Nanobody variants against a RelE/ParE family toxin

The target is a type II toxin-antitoxin system RelE/ParE family toxin from Pasteurellaceae.

Target sequence: MSGQQIERKPIHWIGSSLEDVKAFPDNIKRELGFDLDLVQQGLSPRDFKAMQNLGSGVMEIRVRDISGAYRLVYIAKLKKAIYCLHAFQKKTQKTSSQDLAVIKARYAALKELDDE

Starting nanobody: QVQLVESGGGLVQAGGSLRLSCAASGFTSSDAYVAWFRRAPGKEREFVAAIFLARGRTFYTDSVKGRFTISRDHAKNTVSLQMNSLRPEDTAVYYCATGVPFFGSLYWGQGTRVTVSA

Here is the predicted structure of the unmutated complex.
Amino acid sequence: MSGQQIERKPIHWIGSSLEDVKAFPDNIKRELGFDLDLVQQGLSPRDFKAMQNLGSGVMEIRVRDISGAYRLVYIAKLKKAIYCLHAFQKKTQKTSSQDLAVIKARYAALKELDDE
Amino acid sequence: QVQLVESGGGLVQAGGSLRLSCAASGFTSSDAYVAWFRRAPGKEREFVAAIFLARGRTFYTDSVKGRFTISRDHAKNTVSLQMNSLRPEDTAVYYCATGVPFFGSLYWGQGTRVTVSA
Repeated sequence: MSGQQIERKPIHWIGSSLEDVKAFPDNIKRELGFDLDLVQQGLSPRDFKAMQNLGSGVMEIRVRDISGAYRLVYIAKLKKAIYCLHAFQKKTQKTSSQDLAVIKARYAALKELDDE
Repeated sequence: QVQLVESGGGLVQAGGSLRLSCAASGFTSSDAYVAWFRRAPGKEREFVAAIFLARGRTFYTDSVKGRFTISRDHAKNTVSLQMNSLRPEDTAVYYCATGVPFFGSLYWGQGTRVTVSA
């Protein structure tokens, strides 16, 4: 009865979201990746927010260190995968209109898959 | 192939302490983390604590903060979970797990049972 590999819900990176995460500081990437591992197991990330005004099931992982505040926006409610919609550094207290537009556009594209 | 072996579980009275150990073989990445999860009878698995091996940064679920300490034992190349002020609610099978964020597989041990009597 050796250890076993546990099934993790796969991640589907939408648009440039993976490249955007790769550009984050190393400590931020490690913490986001750990929180995504929790989400892949059906658990909640350590610090998150529901973003229902951007779409049903849209969630935001929140990570920060001395370099700033970072966000990863995702949907985990779909059975097939976790869909990472957008990743960005939050430069001000408000999420920029550009970031909001990206999230909304990518959510709309995913809604076609959910209707299946 | 990564393999994980937990040890240190047992029966303890509420308010007591236990130290769990996780011995890992086969992983060599400094970007890895080791985490403890637990599954209580009839409940789903929950996160307990984690340590990132590169810099030793630690994280805890709220219910164990101040009572549990995750640490790396450099001499034995193991990760330990010191559990103090144990409560009956901490009764569970405790599993260690390891992975590299974004990459590779997530690996689990077989678990070690912790029973906390009132």

All structures and binding outcomes here are computed predictions, not measurements.

Design 1. The starting nanobody is the first reference. F52S changes a CDR2 phenylalanine that rests on Arg30 and Phe34 of a target helix. Carrying F52S, the nanobody is predicted to be a weaker binder than the reference. Its pose is uncertain, but a small, polar serine probably cannot cover the surface that the ring does.

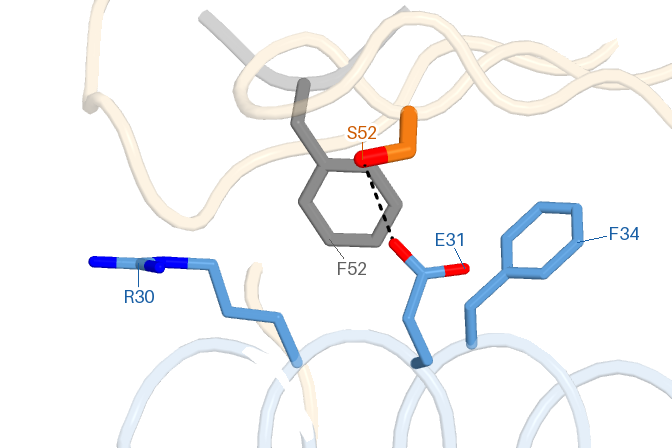
F52S beside target Arg30, Glu31 and Phe34, with the old side chain gray, the new one orange and target residues blue. Only one of the repeated predictions is pictured each time, with dashes for its possible hydrogen bonds; the description keeps to bonds found in a majority of the models.

Design 2. S105D replaces a CDR3 serine that touches and hydrogen bonds to target Gln5. For this variant, predicted affinity is lower than for the reference. The aspartate cannot be placed reliably, though its charge may be awkward to accommodate in this stretch of loop.

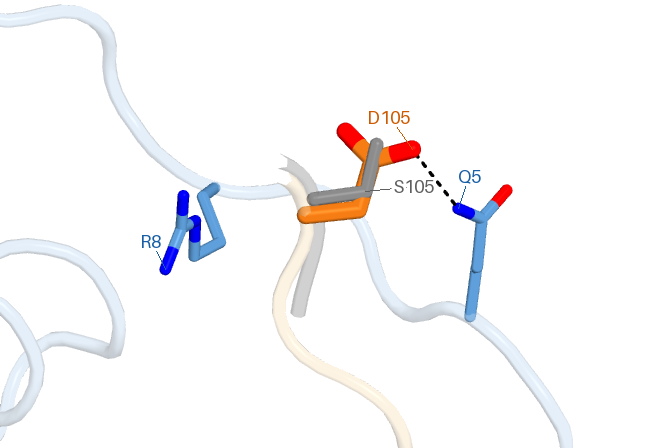
S105D with target Gln5 and Arg8.

Design 3. L106F changes a CDR3 leucine that lies against target Ile6, Arg8 and Gln41 and shares a backbone hydrogen bond with that isoleucine. The variant's affinity is estimated to be close to that of the reference, so leucine stays. Phenylalanine keeps the backbone bond and the Arg8 and Gln41 contacts but loses the Ile6 packing. The extra bulk apparently adds little.

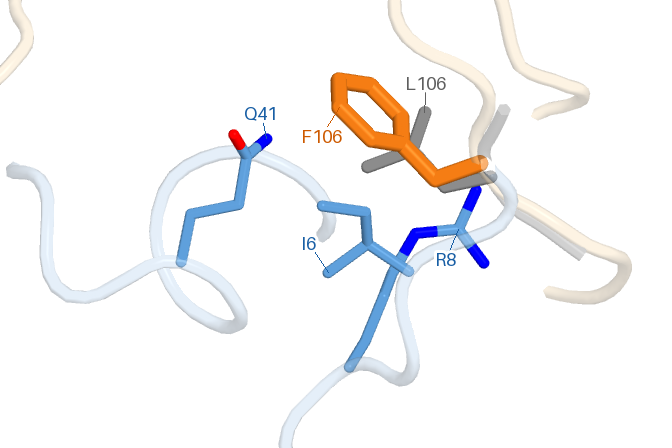
L106F among target Ile6, Arg8 and Gln41.

Design 4. Y33N alters a CDR1 tyrosine that contacts target Phe34 and Asp37 and hydrogen bonds to the latter. With Y33N, the nanobody is expected to bind more weakly than the reference. No dependable pose emerges. Asparagine can form hydrogen bonds, but presumably lacks the reach and flat surface of tyrosine.

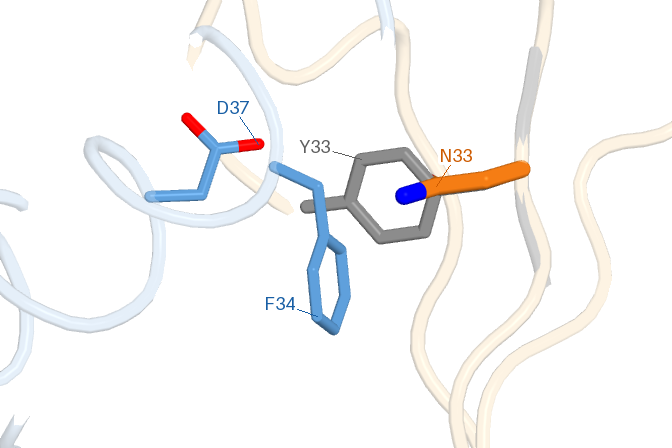
Y33N laid onto the earlier design's pose, with target Phe34 and Asp37.

Design 5. S105G+L106I changes both the serine next to target Gln5 and the leucine against target Ile6, Arg8 and Gln41. Computed affinity comes out below the reference's, and the new contacts are unresolved. Glycine may loosen the loop, or beta-branched isoleucine may crowd its backbone, but the effects cannot be separated.

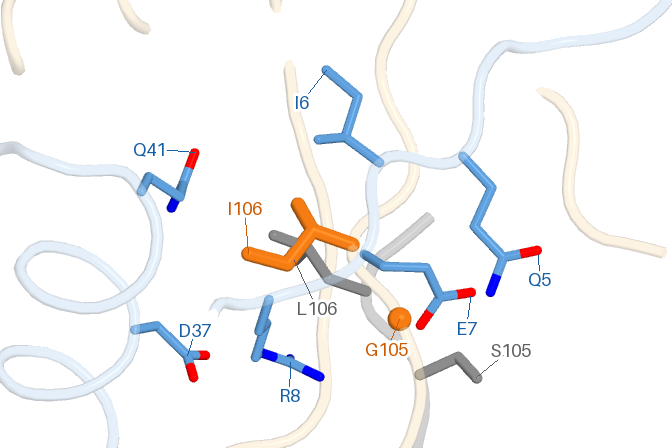
S105G+L106I near target Gln5, Ile6, Arg8 and Gln41.

Design 6. S105T adds a methyl group to the serine that bonds to target Gln5. The variant's affinity is estimated to be lower than that of the reference. Threonine retains a hydroxyl, so branching near the backbone could be the problem, although there is no trustworthy geometry to check this against.

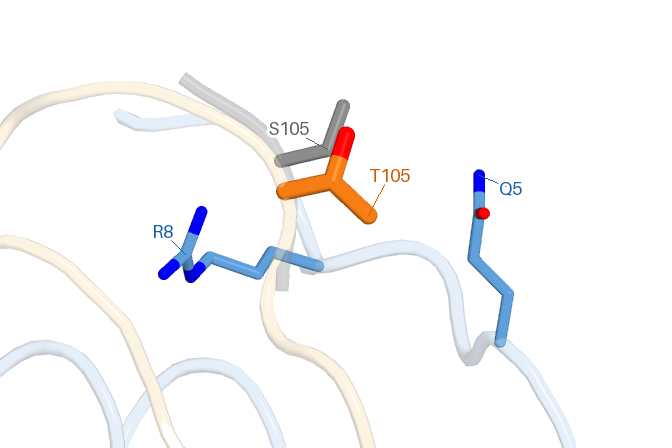
S105T beside target Gln5 and Arg8.

Design 7. F102N+L106R changes two CDR3 residues. The phenylalanine nestles among target Trp13, Lys29, Leu32, Gly33 and Leu36, while the leucine meets target Ile6, Arg8 and Gln41. Carrying both changes, the nanobody is modelled as a weaker binder than the reference. Its placement is unclear. Either a polar amide in a greasy pocket or a positive charge near target Arg8 could be responsible.

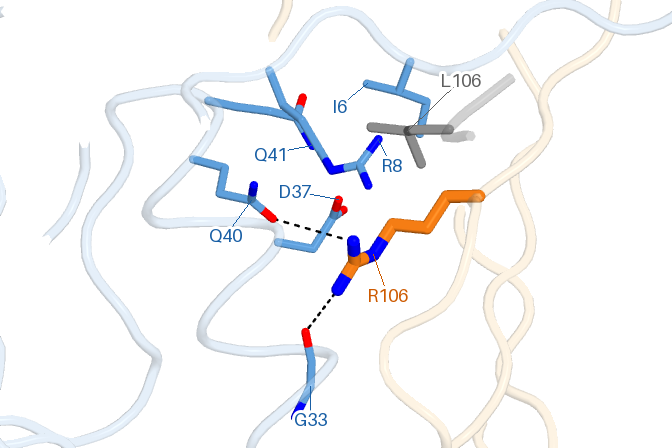
L106R with target residues including Ile6, Arg8 and Gln41.

Design 8. Y33R replaces the tyrosine lying on target Phe34 and Asp37. Predicted affinity falls relative to the reference. Arginine could in principle pair with Asp37, but no reliable pose supports that. As with asparagine, the likely cost is losing the ring and the hydroxyl it positions.

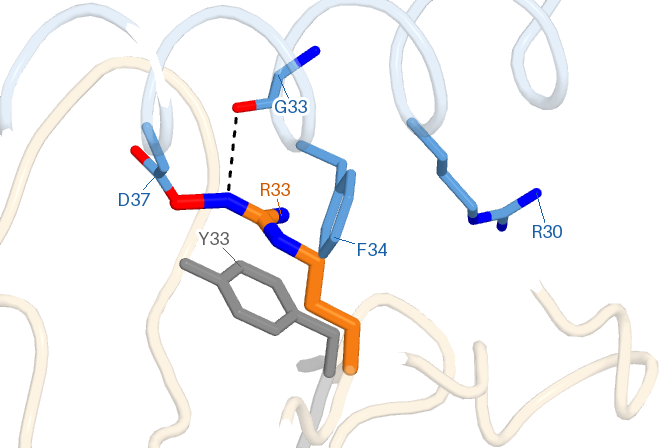
Y33R facing target Arg30, Gly33, Phe34 and Asp37.

Design 9. L53P+F102L changes a CDR2 leucine with no lasting target contact and the phenylalanine in the pocket by target Trp13. The variant's affinity is estimated to be below that of the reference, with the binding mode undetermined. Leucine may underfill the pocket, proline may distort CDR2, or both.

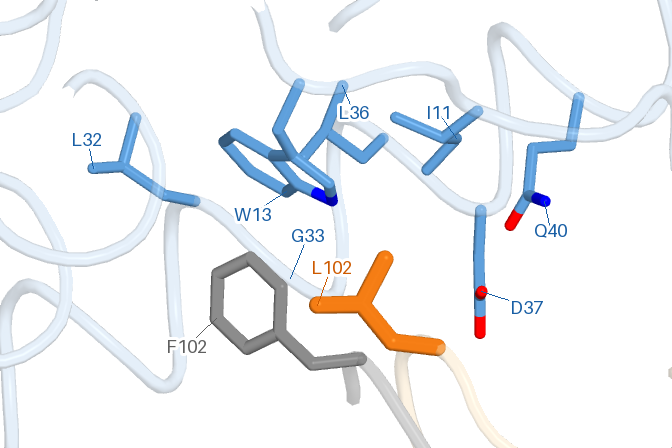
F102L with target residues including Trp13, Leu32 and Leu36.

Design 10. S105L+L106Q replaces the serine bonded to target Gln5 and the leucine on target Ile6, Arg8 and Gln41. With this pair, the nanobody is predicted to bind more strongly than the reference, and both changes carry forward. Leu105 leans on target Gln41, while Gln106 only grazes target Ile6 and Arg8. Binder Phe102 and Gly104 gain backbone hydrogen bonds to target Asp37, and Gly104 loses its bond to target Arg8. This suggests that the loop settles differently, though neither change can be credited alone.

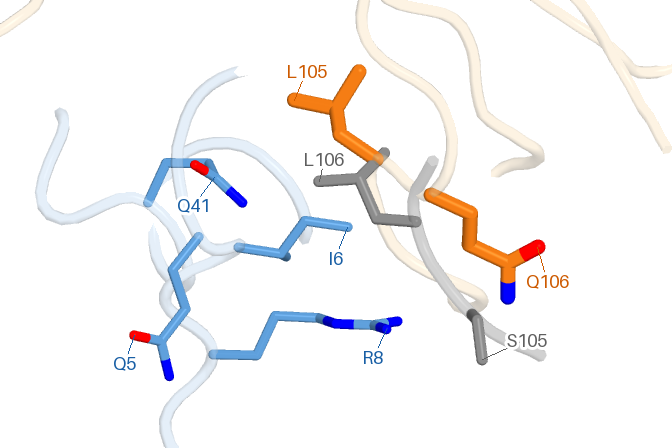
S105L+L106Q with target Gln5, Ile6, Arg8 and Gln41.

Design 11. F52V swaps the ring on target Arg30 and Phe34 for valine. Computed affinity is far lower than for the new reference. The complex cannot be modelled with confidence, but together with the serine result, this suggests that the position needs size and shape as well as hydrophobicity.

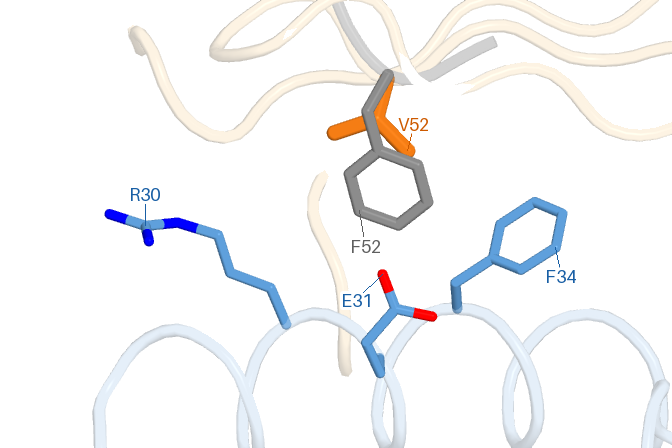
F52V against target Arg30, Glu31 and Phe34.

Design 12. Y33F+Y107R removes the hydroxyl from the tyrosine on target Phe34 and Asp37 and replaces a CDR3 tyrosine with no consistent target contact. The variant's affinity is estimated to be far below that of the reference, and its pose is unsettled. Losing the hydrogen bond to Asp37 would fit the other results at position 33, but Arg107 might also disturb CDR3.

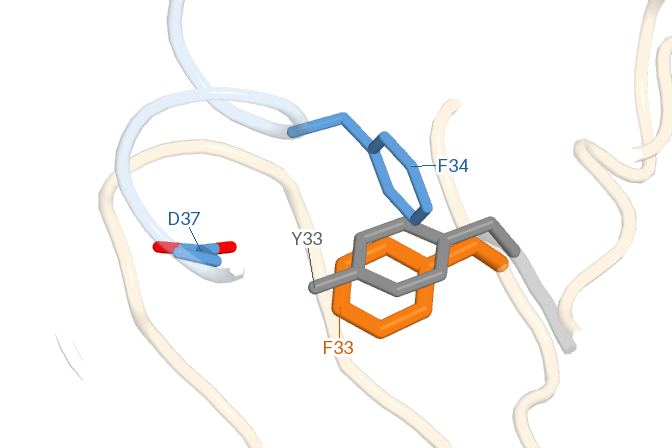
Y33F beside target Phe34 and Asp37.

Design 13. G99K puts lysine in place of a CDR3 glycine that has no regular contact with the target. Carrying G99K, the nanobody is expected to be a stronger binder than the reference, and it takes over that role. Lys99 lies against target Asp37 and forms a salt bridge with it, which probably outweighs the nearby positive charge of target Arg8. Elsewhere, binder Phe52, Ala54 and Arg55 gain contacts with target Arg46, Arg30 and Asn27, respectively. Backbone hydrogen bonds from binder Phe102 and Gly104 to Asp37, and from binder Phe103 to Arg8, disappear.

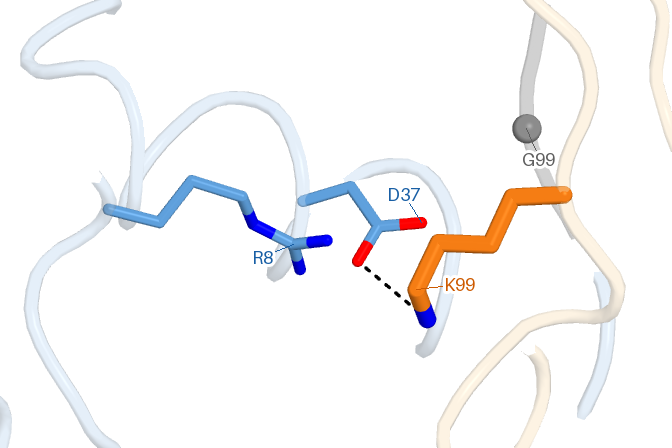
G99K with target Arg8 and Asp37.

Design 14. L105P changes a leucine that, in the current reference, no longer touches the target consistently. Predicted affinity is higher than for the reference, so proline is kept. Pro105 makes no persistent contact either, but binder Gln106 gains a hydrogen bond to target Gln41, and framework Trp108 settles against that same residue. Proline restricts the backbone, so it may help indirectly by holding its neighbours in position.

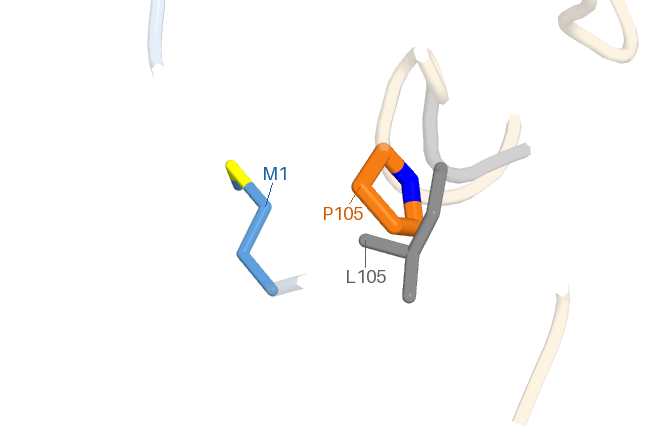
L105P with target Met1.

Design 15. K99G+Q106L restores two starting residues while keeping Pro105. The lysine contacts target Arg8 and forms the salt bridge with target Asp37, and the glutamine hydrogen bonds to target Arg8 and Gln41. The variant's affinity is estimated to be far lower than that of the reference. No firm pose is available, but neither glycine nor leucine can supply those polar side-chain interactions. How the loss divides between them is unknown.

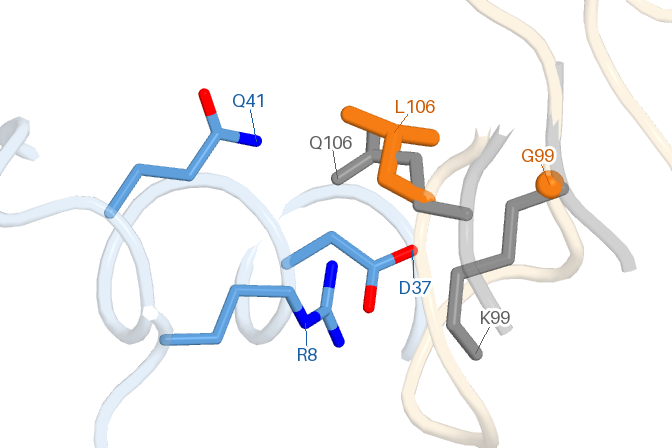
K99G+Q106L laid onto the earlier design's pose, with target Arg8, Asp37 and Gln41.

Design 16. F102V changes the phenylalanine now surrounded by target Trp13, Val21, Lys29, Leu32, Gly33 and Leu36. With F102V, the nanobody is predicted to be a far weaker binder than the reference. Valine reaches only target Lys29 and Arg30, while binder Phe103 picks up Trp13 and Val21, and framework Phe47 gains target Leu38. Binder Tyr33, Ala54 and Arg57 lose their packing against target Asp37, Arg30 and Glu31, respectively. Valine seems too short for the pocket, and the neighbouring ring apparently cannot compensate.

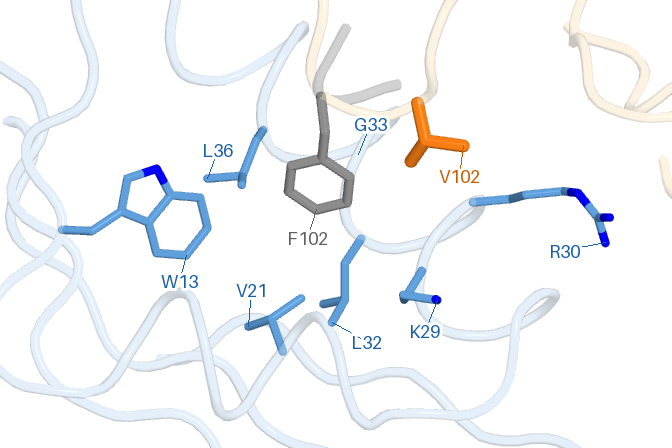
F102V with target residues including Trp13, Val21, Lys29 and Arg30.

Design 17. F52Y adds a hydroxyl to the ring that now sits on target Arg30, Glu31 and Phe34. Computed affinity is far below the reference's. The arrangement is uncertain, but the hydroxyl may clash or become buried without a partner. Considering serine and valine too, this site seems closely fitted to phenylalanine.

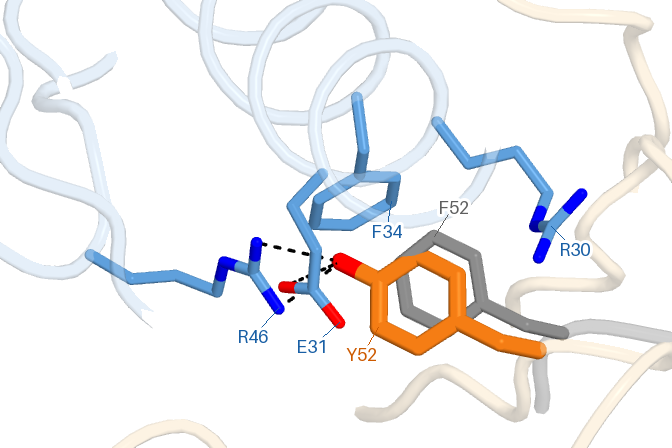
F52Y among target Arg30, Glu31, Phe34 and Arg46.

The best overall is design 14, which differs from the start by G99K+S105P+L106Q. It is predicted to bind far more strongly than the starting nanobody, and its interface is modelled with confidence.

Final sequence: QVQLVESGGGLVQAGGSLRLSCAASGFTSSDAYVAWFRRAPGKEREFVAAIFLARGRTFYTDSVKGRFTISRDHAKNTVSLQMNSLRPEDTAVYYCATKVPFFGPQYWGQGTRVTVSA

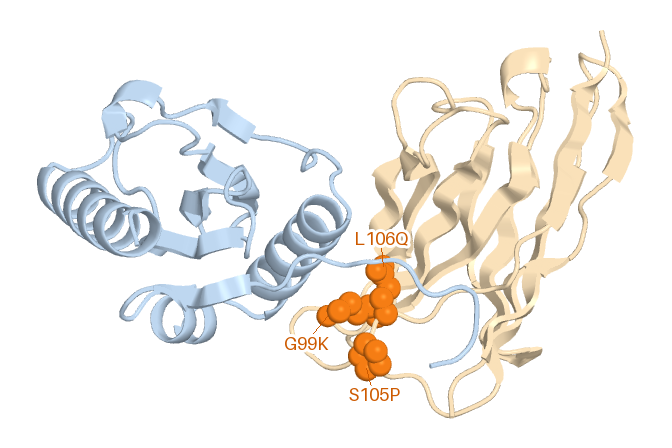
The final complex, with the target pale blue, the binder pale orange and the side chains of G99K+S105P+L106Q as orange spheres.

For this target, the predictions favor three aromatic binder residues along the helical face. Phe102 fills the hydrophobic pocket around target Trp13, Leu32 and Leu36. Phe52 covers target Arg30, Glu31 and Phe34, and Tyr33 combines packing on target Phe34 with a hydrogen bond to target Asp37. Salt bridges from binder Asp31 and Arg57 to target Arg30 and Glu31 flank them, and framework Phe37 and Phe47 add hydrophobic contact, although none of these supporting positions is varied here.

In the rest of CDR3, the predictions favor lysine at 99 to pair with target Asp37 and proline at 105, probably for loop shape. Glutamine at 106 offers hydrogen bonds to target Arg8 and Gln41, though it is never tested alone. They argue against shrinking any of the three aromatics, adding a hydroxyl at 52, trading Tyr33 for arginine, or removing Lys99 and Gln106 together. Aspartate and threonine at 105 are also disfavored, at least in the starting loop.